User: Which surface of the target does this nanobody cover? The target is an archaeal protein of the formylglycine-generating enzyme family.

Target: MHHYYAMVNKMQIKTDSLGQDFTFISKGSFLMGKEGSSASPSEGPVQKVKLKRDYWFSTRPVTQSVWSAVTGSNPSKFQQGFEAGLRPVERISWLEATQFGDKLYEYLGEEGWHTKGTFRLPSEAEWEYAARAGTTSDWYCGDADHAIHQHIWNAGNSGAKTNVVGQKEPNPWGLHDICGNVGEWCLDNWHSNHQGLPLDGNPRVGGGDAGRRVHKGGSWFTESEATRCGARASAPVDKCSDGIGLRILWQEL

Starting nanobody: EVQLVESGGGLVRAGGSLRLSCAASLRDFEGTLYIFGWFRQDPGKEREFVAAIFLRNGYTSYPDSVKGRFTISKDNARNAVYLQMNNLKPEDTAVYYCAVLILDRRSRKLTYYWGQGTQVTVSS

This is the structural model for those sequences.
Amino acid sequence: MHHYYAMVNKMQIKTDSLGQDFTFISKGSFLMGKEGSSASPSEGPVQKVKLKRDYWFSTRPVTQSVWSAVTGSNPSKFQQGFEAGLRPVERISWLEATQFGDKLYEYLGEEGWHTKGTFRLPSEAEWEYAARAGTTSDWYCGDADHAIHQHIWNAGNSGAKTNVVGQKEPNPWGLHDICGNVGEWCLDNWHSNHQGLPLDGNPRVGGGDAGRRVHKGGSWFTESEATRCGARASAPVDKCSDGIGLRILWQEL
Amino acid sequence: EVQLVESGGGLVRAGGSLRLSCAASLRDFEGTLYIFGWFRQDPGKEREFVAAIFLRNGYTSYPDSVKGRFTISKDNARNAVYLQMNNLKPEDTAVYYCAVLILDRRSRKLTYYWGQGTQVTVSS
Repeated sequence: MHHYYAMVNKMQIKTDSLGQDFTFISKGSFLMGKEGSSASPSEGPVQKVKLKRDYWFSTRPVTQSVWSAVTGSNPSKFQQGFEAGLRPVERISWLEATQFGDKLYEYLGEEGWHTKGTFRLPSEAEWEYAARAGTTSDWYCGDADHAIHQHIWNAGNSGAKTNVVGQKEPNPWGLHDICGNVGEWCLDNWHSNHQGLPLDGNPRVGGGDAGRRVHKGGSWFTESEATRCGARASAPVDKCSDGIGLRILWQEL
Repeated sequence: EVQLVESGGGLVRAGGSLRLSCAASLRDFEGTLYIFGWFRQDPGKEREFVAAIFLRNGYTSYPDSVKGRFTISKDNARNAVYLQMNNLKPEDTAVYYCAVLILDRRSRKLTYYWGQGTQVTVSS
């Protein structure tokens, strides 16, 4: 509670010329994953991860209008109507998602704060750290149904579609739709559990199933259990699902 | 607080062209996401989306019914949008409404502002 209030009054924000806001995420330690009978085997063992670098994380998923401006096309399923450009982009492969950071950098040109760093996808650890936002519960908002519905677009409330980004309550660090709406690609290879997970926040790109990548947060069509901070899923690197988009990270050099 | 002033409607034969204009009242658009666009409404039907343009990045969107025939453009200096309608058909007959959607990031409120509408009539 007091952390949320401090975040609202002291939040550090960067904004790009496309109108994307990025919030500052300070390095730190957290417990990643979940153990016990209510957890998927893939979520354990719980690991203490120490992120070694600060980063800025976009406060919303990349929208269809931003993706289209940067890449020249809109692959999304849910692009009907006047507001569709404010919905998250989806039906993008991991391969396309990993290239977006460099394309965004080029699009923004040679002047601005972005030139002091790089854009990329998060690691799974970076994503989960930011999603939890200092909380240890299954959902950053707690497990009451009304709180979940106030923060998270899922199968029970989405209307069977993606929704305009940023319409639900943010997490304590100002991130909207981090859980729900669309799942979000991460850099990591799929591994069946967290044994051997890098403990420094780096992406897990060795071993496991290299043909599959992690996505986090669940989506408009998933049940609430798939939207827990520690929940994990994967898809083939070339999969274009209407439930998977991206969130972009900027890191100063 | 946004006011929209439309012009350019009228009567035209099938195959002809019209250009609609919509000017918004002067205001600072910083910090608020804006979509300009056009809707149309046939008697007895709901309003139909016709064209949208996003102010910050110029992304445009059209339904299949008008794609390739209609073009939306903007003039940022005048806070105005234009709808060029080519190869008009009798089924394009409708009242055309300019619309602005403002997304207030702080309140997360979506607010539409509408023009008064301008009649377009396409005779066969």

Expert: It covers a patch of helices and loops around target F82, which is surrounded by binder I35, F39, F49, A52, L101 and Y112, numbering sequentially along each chain. CDR2 lies against the helix bearing target S65, while CDR3 forms salt bridges from R105 to target D21 and from R108 to target E169. All structures and binding outcomes here are computed, not measured.

User: What does G58->D do in CDR2?

Expert: The mutant ranks about level with the starting design, which stays the running best. Neither glycine nor aspartate keeps in contact with the target, so the added charge probably has little to act on.

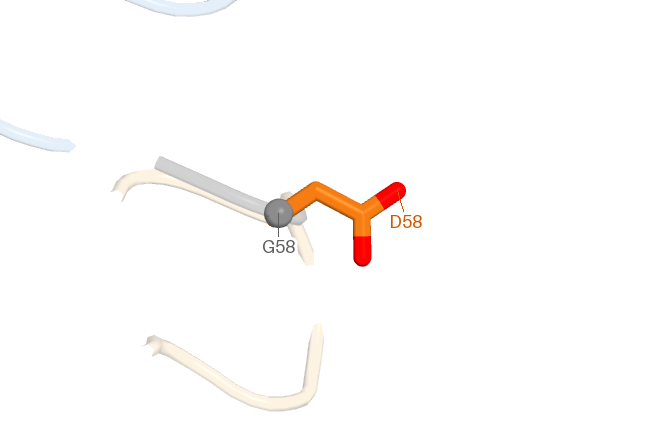
Binder G58->D, with the old residue gray and the new orange; target residues, blue in close-ups, are too distant to appear. Throughout, dashed lines are the polar contacts of just the one model drawn; the text counts only contacts that most of the models share.

User: And G37->F in CDR1?

Expert: It ranks far lower and is dropped. The glycine only grazes target F82, and the phenylalanine mutant cannot be placed with confidence. There may be no room for a ring here, though no reliable structure confirms that.

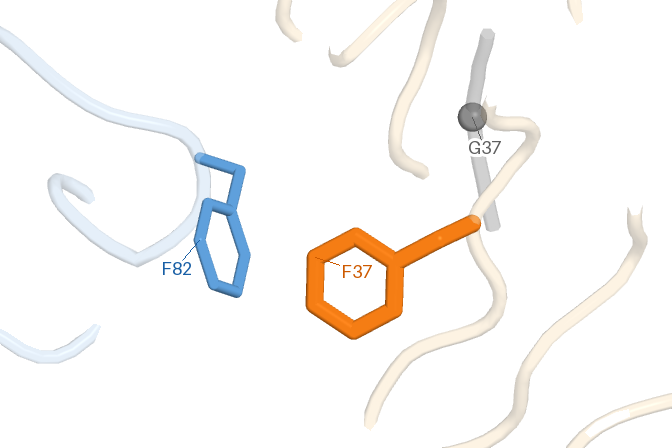
Binder G37->F beside target F82.

User: What about A52->D, N57->S, Y59->K and L110->V together?

Expert: Predicted binding is much weaker, so none is kept. Binder N57 and Y59 lose their hydrogen bonds to the target's S65 backbone and N74, respectively, and their replacements only skim the surface. Binder D52 puts a charge against target F82, while V110 still meets target Q167. Lost packing and a buried carboxylate are plausible costs, but they cannot be separated.

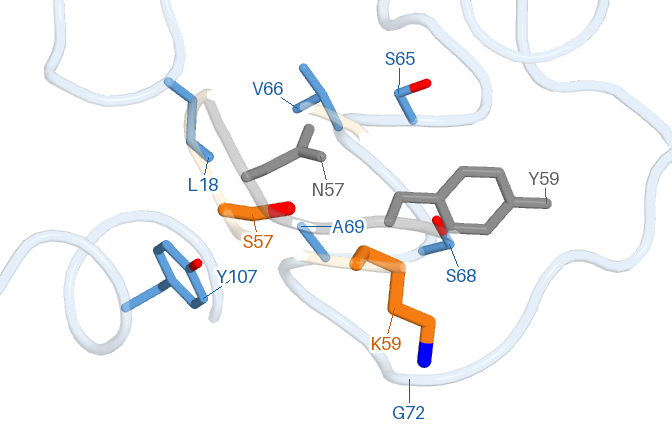
Binder Y59->K and N57->S near target L18, S65, S68 and A69.

User: How does R56->Y fare?

Expert: It ranks far below the start and is discarded. The tyrosine keeps arginine's contact with target G19 and adds L18. Elsewhere, however, binder R105 loses its salt bridge to target D21, and binder L101 comes away from target F82. Those indirect losses may outweigh the local gain.

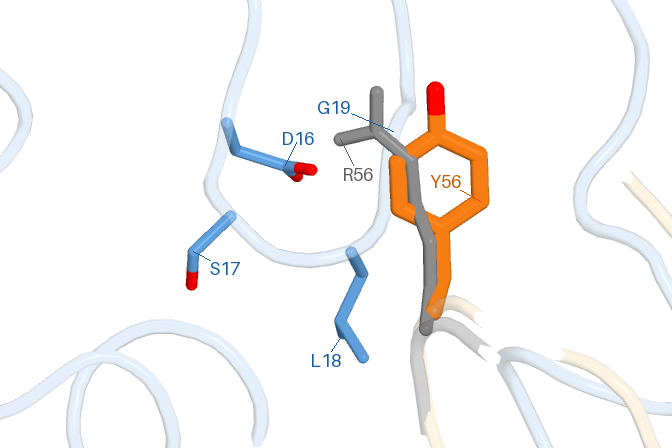
Binder R56->Y with target L18 and G19.

User: What happens with F54->M?

Expert: This mutant is predicted to bind more tightly and becomes the running best. Methionine touches the same target residues as phenylalanine: S65, G85 and L86. Binder L33 now reaches target L86 and binder I35 reaches target E83, although binder Y112 loses its hydrogen bond to E83. A flexible hydrophobic chain may let its neighbours settle more easily than a rigid ring does.

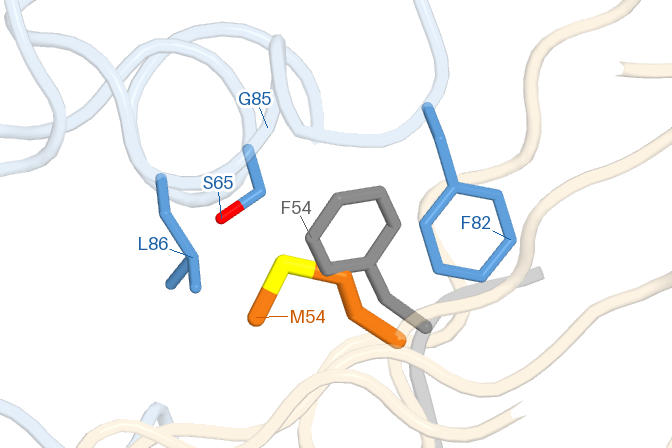
Binder F54->M among target S65, F82, G85 and L86.

User: With M54 in place, what does Y59->F do?

Expert: The ranking is essentially unchanged, so tyrosine stays. Removing the hydroxyl costs the hydrogen bond to target N74, but the ring keeps target S65, S68 and G85 and adds Q64 and A84. Broader packing seems to offset the lost bond.

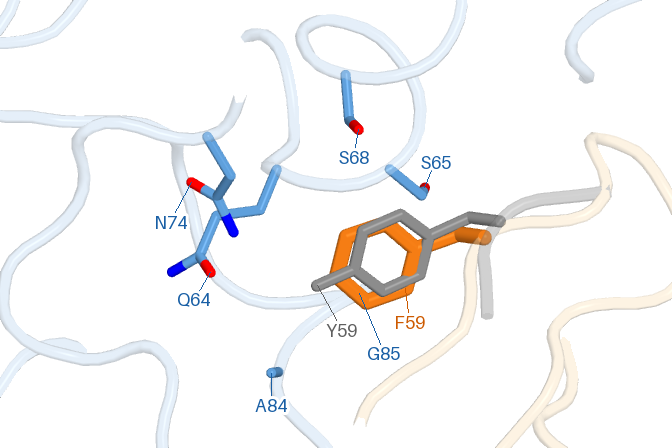
Binder Y59->F with target Q64, S65, S68, N74, A84 and G85.

User: And L103->Y in CDR3?

Expert: It ranks lower than the running best, and leucine is retained. Leucine rests against target G166 and Q167, whereas tyrosine meets target L86 and hydrogen-bonds to the backbone of V165 and G166. Binder L33 and N57 lose packing on target L86 and S65, respectively, suggesting that the larger residue fits at the expense of other contacts.

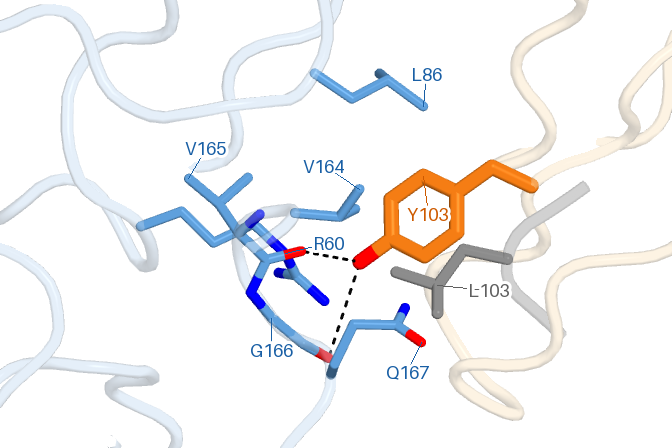
Binder L103->Y near target L86, V165, G166 and Q167.

User: What comes of combining F36->Y, L101->F, L110->V and Y112->I?

Expert: The mutant is predicted to bind far more weakly and is set aside. Binder F101 adds target L86 to its contacts, and position 36 remains marginal. But binder I112 loses tyrosine's hold on target F82, and V110 largely withdraws from target V164 and Q167. Shrinking these side chains may be costly, though neither mutation is seen alone.

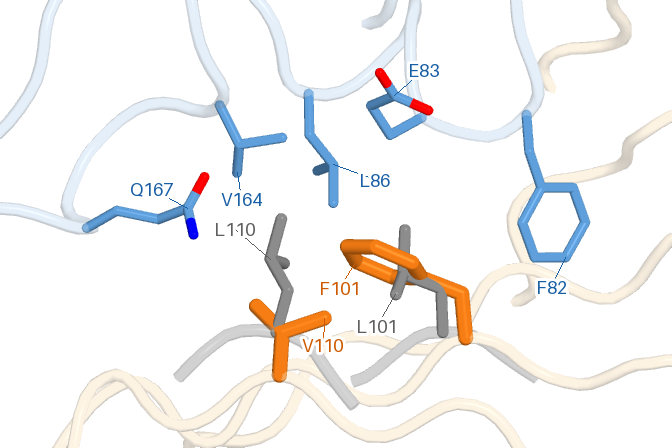
Binder L101->F and L110->V with target F82, E83, L86, V164 and Q167.

User: What does A99->G do?

Expert: It ranks lower, so alanine stays. Both residues merely brush target F82, and the contacts do not explain the drop. Glycine might loosen the base of CDR3.

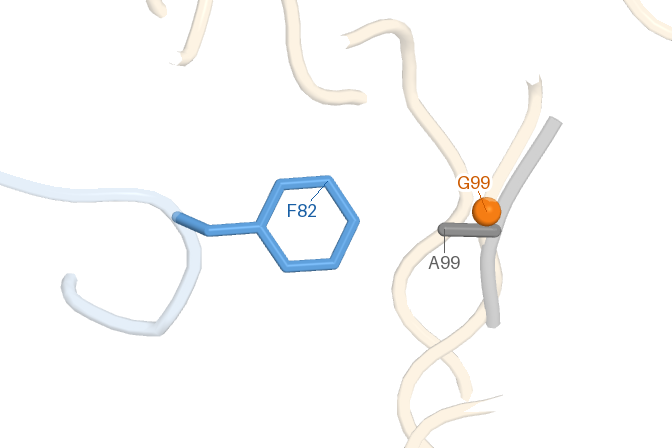
Binder A99->G beside target F82.

User: How about F36->Q, R56->M, S61->N and L110->F?

Expert: Together they weaken predicted binding and are not carried forward. Binder M56 trades target G19 for L18, N61 hydrogen-bonds to the target's G81 backbone, and F110 trades target Q167 for L86. Binder Q36 hardly reaches the target, like the phenylalanine it replaces. Meanwhile, binder L101 and R108 lose packing on target F82 and Q167, respectively, which may outweigh the gains. No single mutation can be blamed.

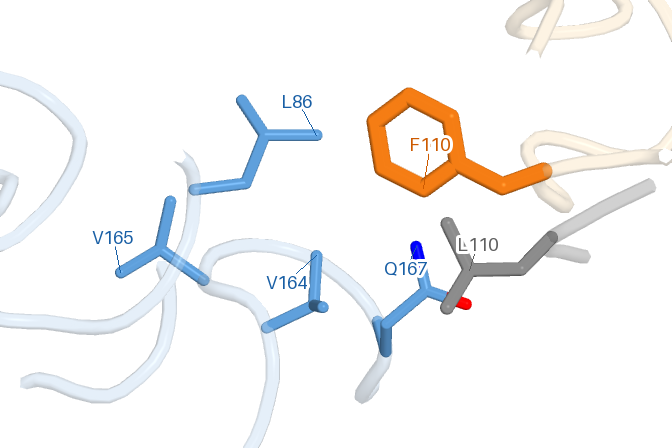
Binder L110->F near target L86, V164 and Q167.

User: And R108->Y?

Expert: That mutant ranks far lower, so arginine remains. Arginine lies along target Q167, E169 and H176, forming a salt bridge with E169. Tyrosine hydrogen-bonds to target H176 and, through its backbone, to Q167, but it is uncharged. The new bonds apparently cannot replace the charge pair.

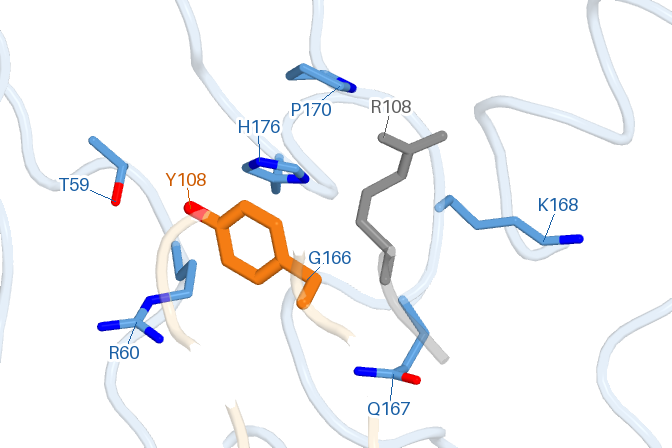
Binder R108->Y with target R60, G166, Q167 and H176.

User: What about R105->W?

Expert: It is predicted to bind more weakly and is dropped. In the running best, binder R105 only grazes target Y4, and tryptophan finds no lasting contact, so these contacts explain little. Arginine does pair with target D21 in the starting model, and losing that option may matter.

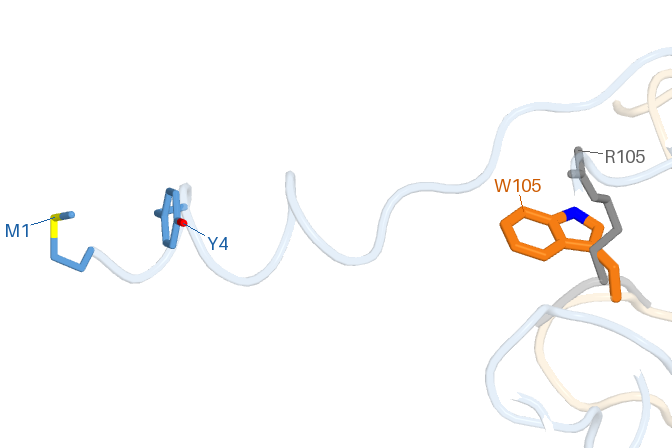
Binder R105->W near target M1 and Y4.

User: How do L33->V, Y59->H, L103->Q and R105->K fare together?

Expert: They rank far below the running best, which stands. Binder V33 loses target L86, and H59 keeps target S65 and S68 but loses G85 and the N74 hydrogen bond. Binder Q103 gives up leucine's packing on target G166 and Q167, while K105 has no stable partner. Binder R108 also ends up near the like-charged target R60. Thinner packing and repulsion could both contribute.

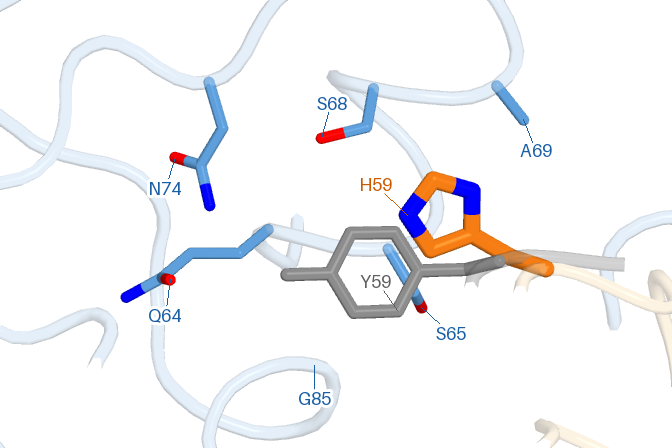
Binder Y59->H with target S65, S68, N74 and G85.

User: And F36->M, R56->I, N57->T and Y59->F?

Expert: This mutant ranks higher and becomes the running best. Binder I56 meets target L18 instead of G19, pairing two hydrophobic side chains. Binder T57 rests on target S65 without asparagine's hydrogen bond, F59 again exchanges the bond to target N74 for wider packing, and M36 remains marginal. Elsewhere, binder S61 gains a hydrogen bond to the target's G81 backbone and A99 closes on target F82, though M54 leaves target S65. A less polar CDR2 may suit this surface, but Y59->F is neutral alone, and the gain belongs to the set.

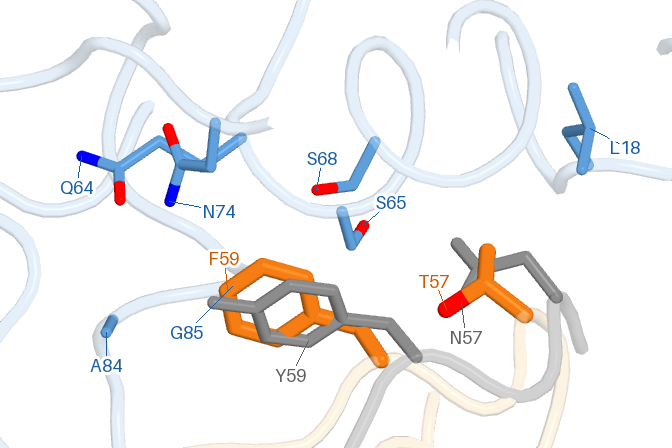
Binder Y59->F and N57->T near target L18, Q64, S65, S68, A84 and G85.

User: Which design is best overall?

Expert: The one carrying F36->M, F54->M, R56->I, N57->T and Y59->F. It is predicted to bind far more tightly than the start, with a confidently modelled interface.

Final nanobody: EVQLVESGGGLVRAGGSLRLSCAASLRDFEGTLYIMGWFRQDPGKEREFVAAIMLITGFTSYPDSVKGRFTISKDNARNAVYLQMNNLKPEDTAVYYCAVLILDRRSRKLTYYWGQGTQVTVSS

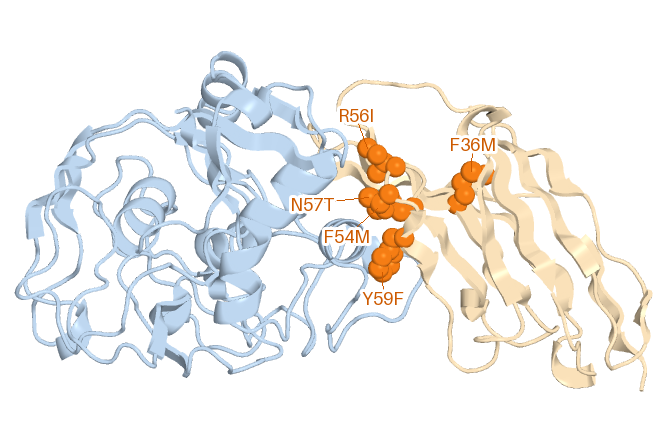
The final complex, with the target pale blue, the binder pale orange and side chains that differ from the start as orange spheres.

User: So what does this target want from a binder?

Expert: The predictions favor a hydrophobic pocket for target F82, built from binder I35, F39, F49, A52, A99, L101 and Y112. In CDR2, they favor flexible methionine at 54 against target L86, and phenylalanine or tyrosine at 59 against target S65 and S68. Binder I56 and T57 are supported only as part of a combination. In CDR3, they favor leucine at 103, probably also at 110, and arginines at 105 and 108 facing target D21 and E169, with the clearer case for R108.

In the binder, they argue against phenylalanine at 37, tyrosine at 56 or 103, glycine at 99 and aromatic replacements for R105 or R108. Less directly, they disfavor a charge at 52 and smaller side chains at 110 and 112. An added hydrogen bond is not enough to raise the ranking when it comes at the cost of existing packing or a salt bridge.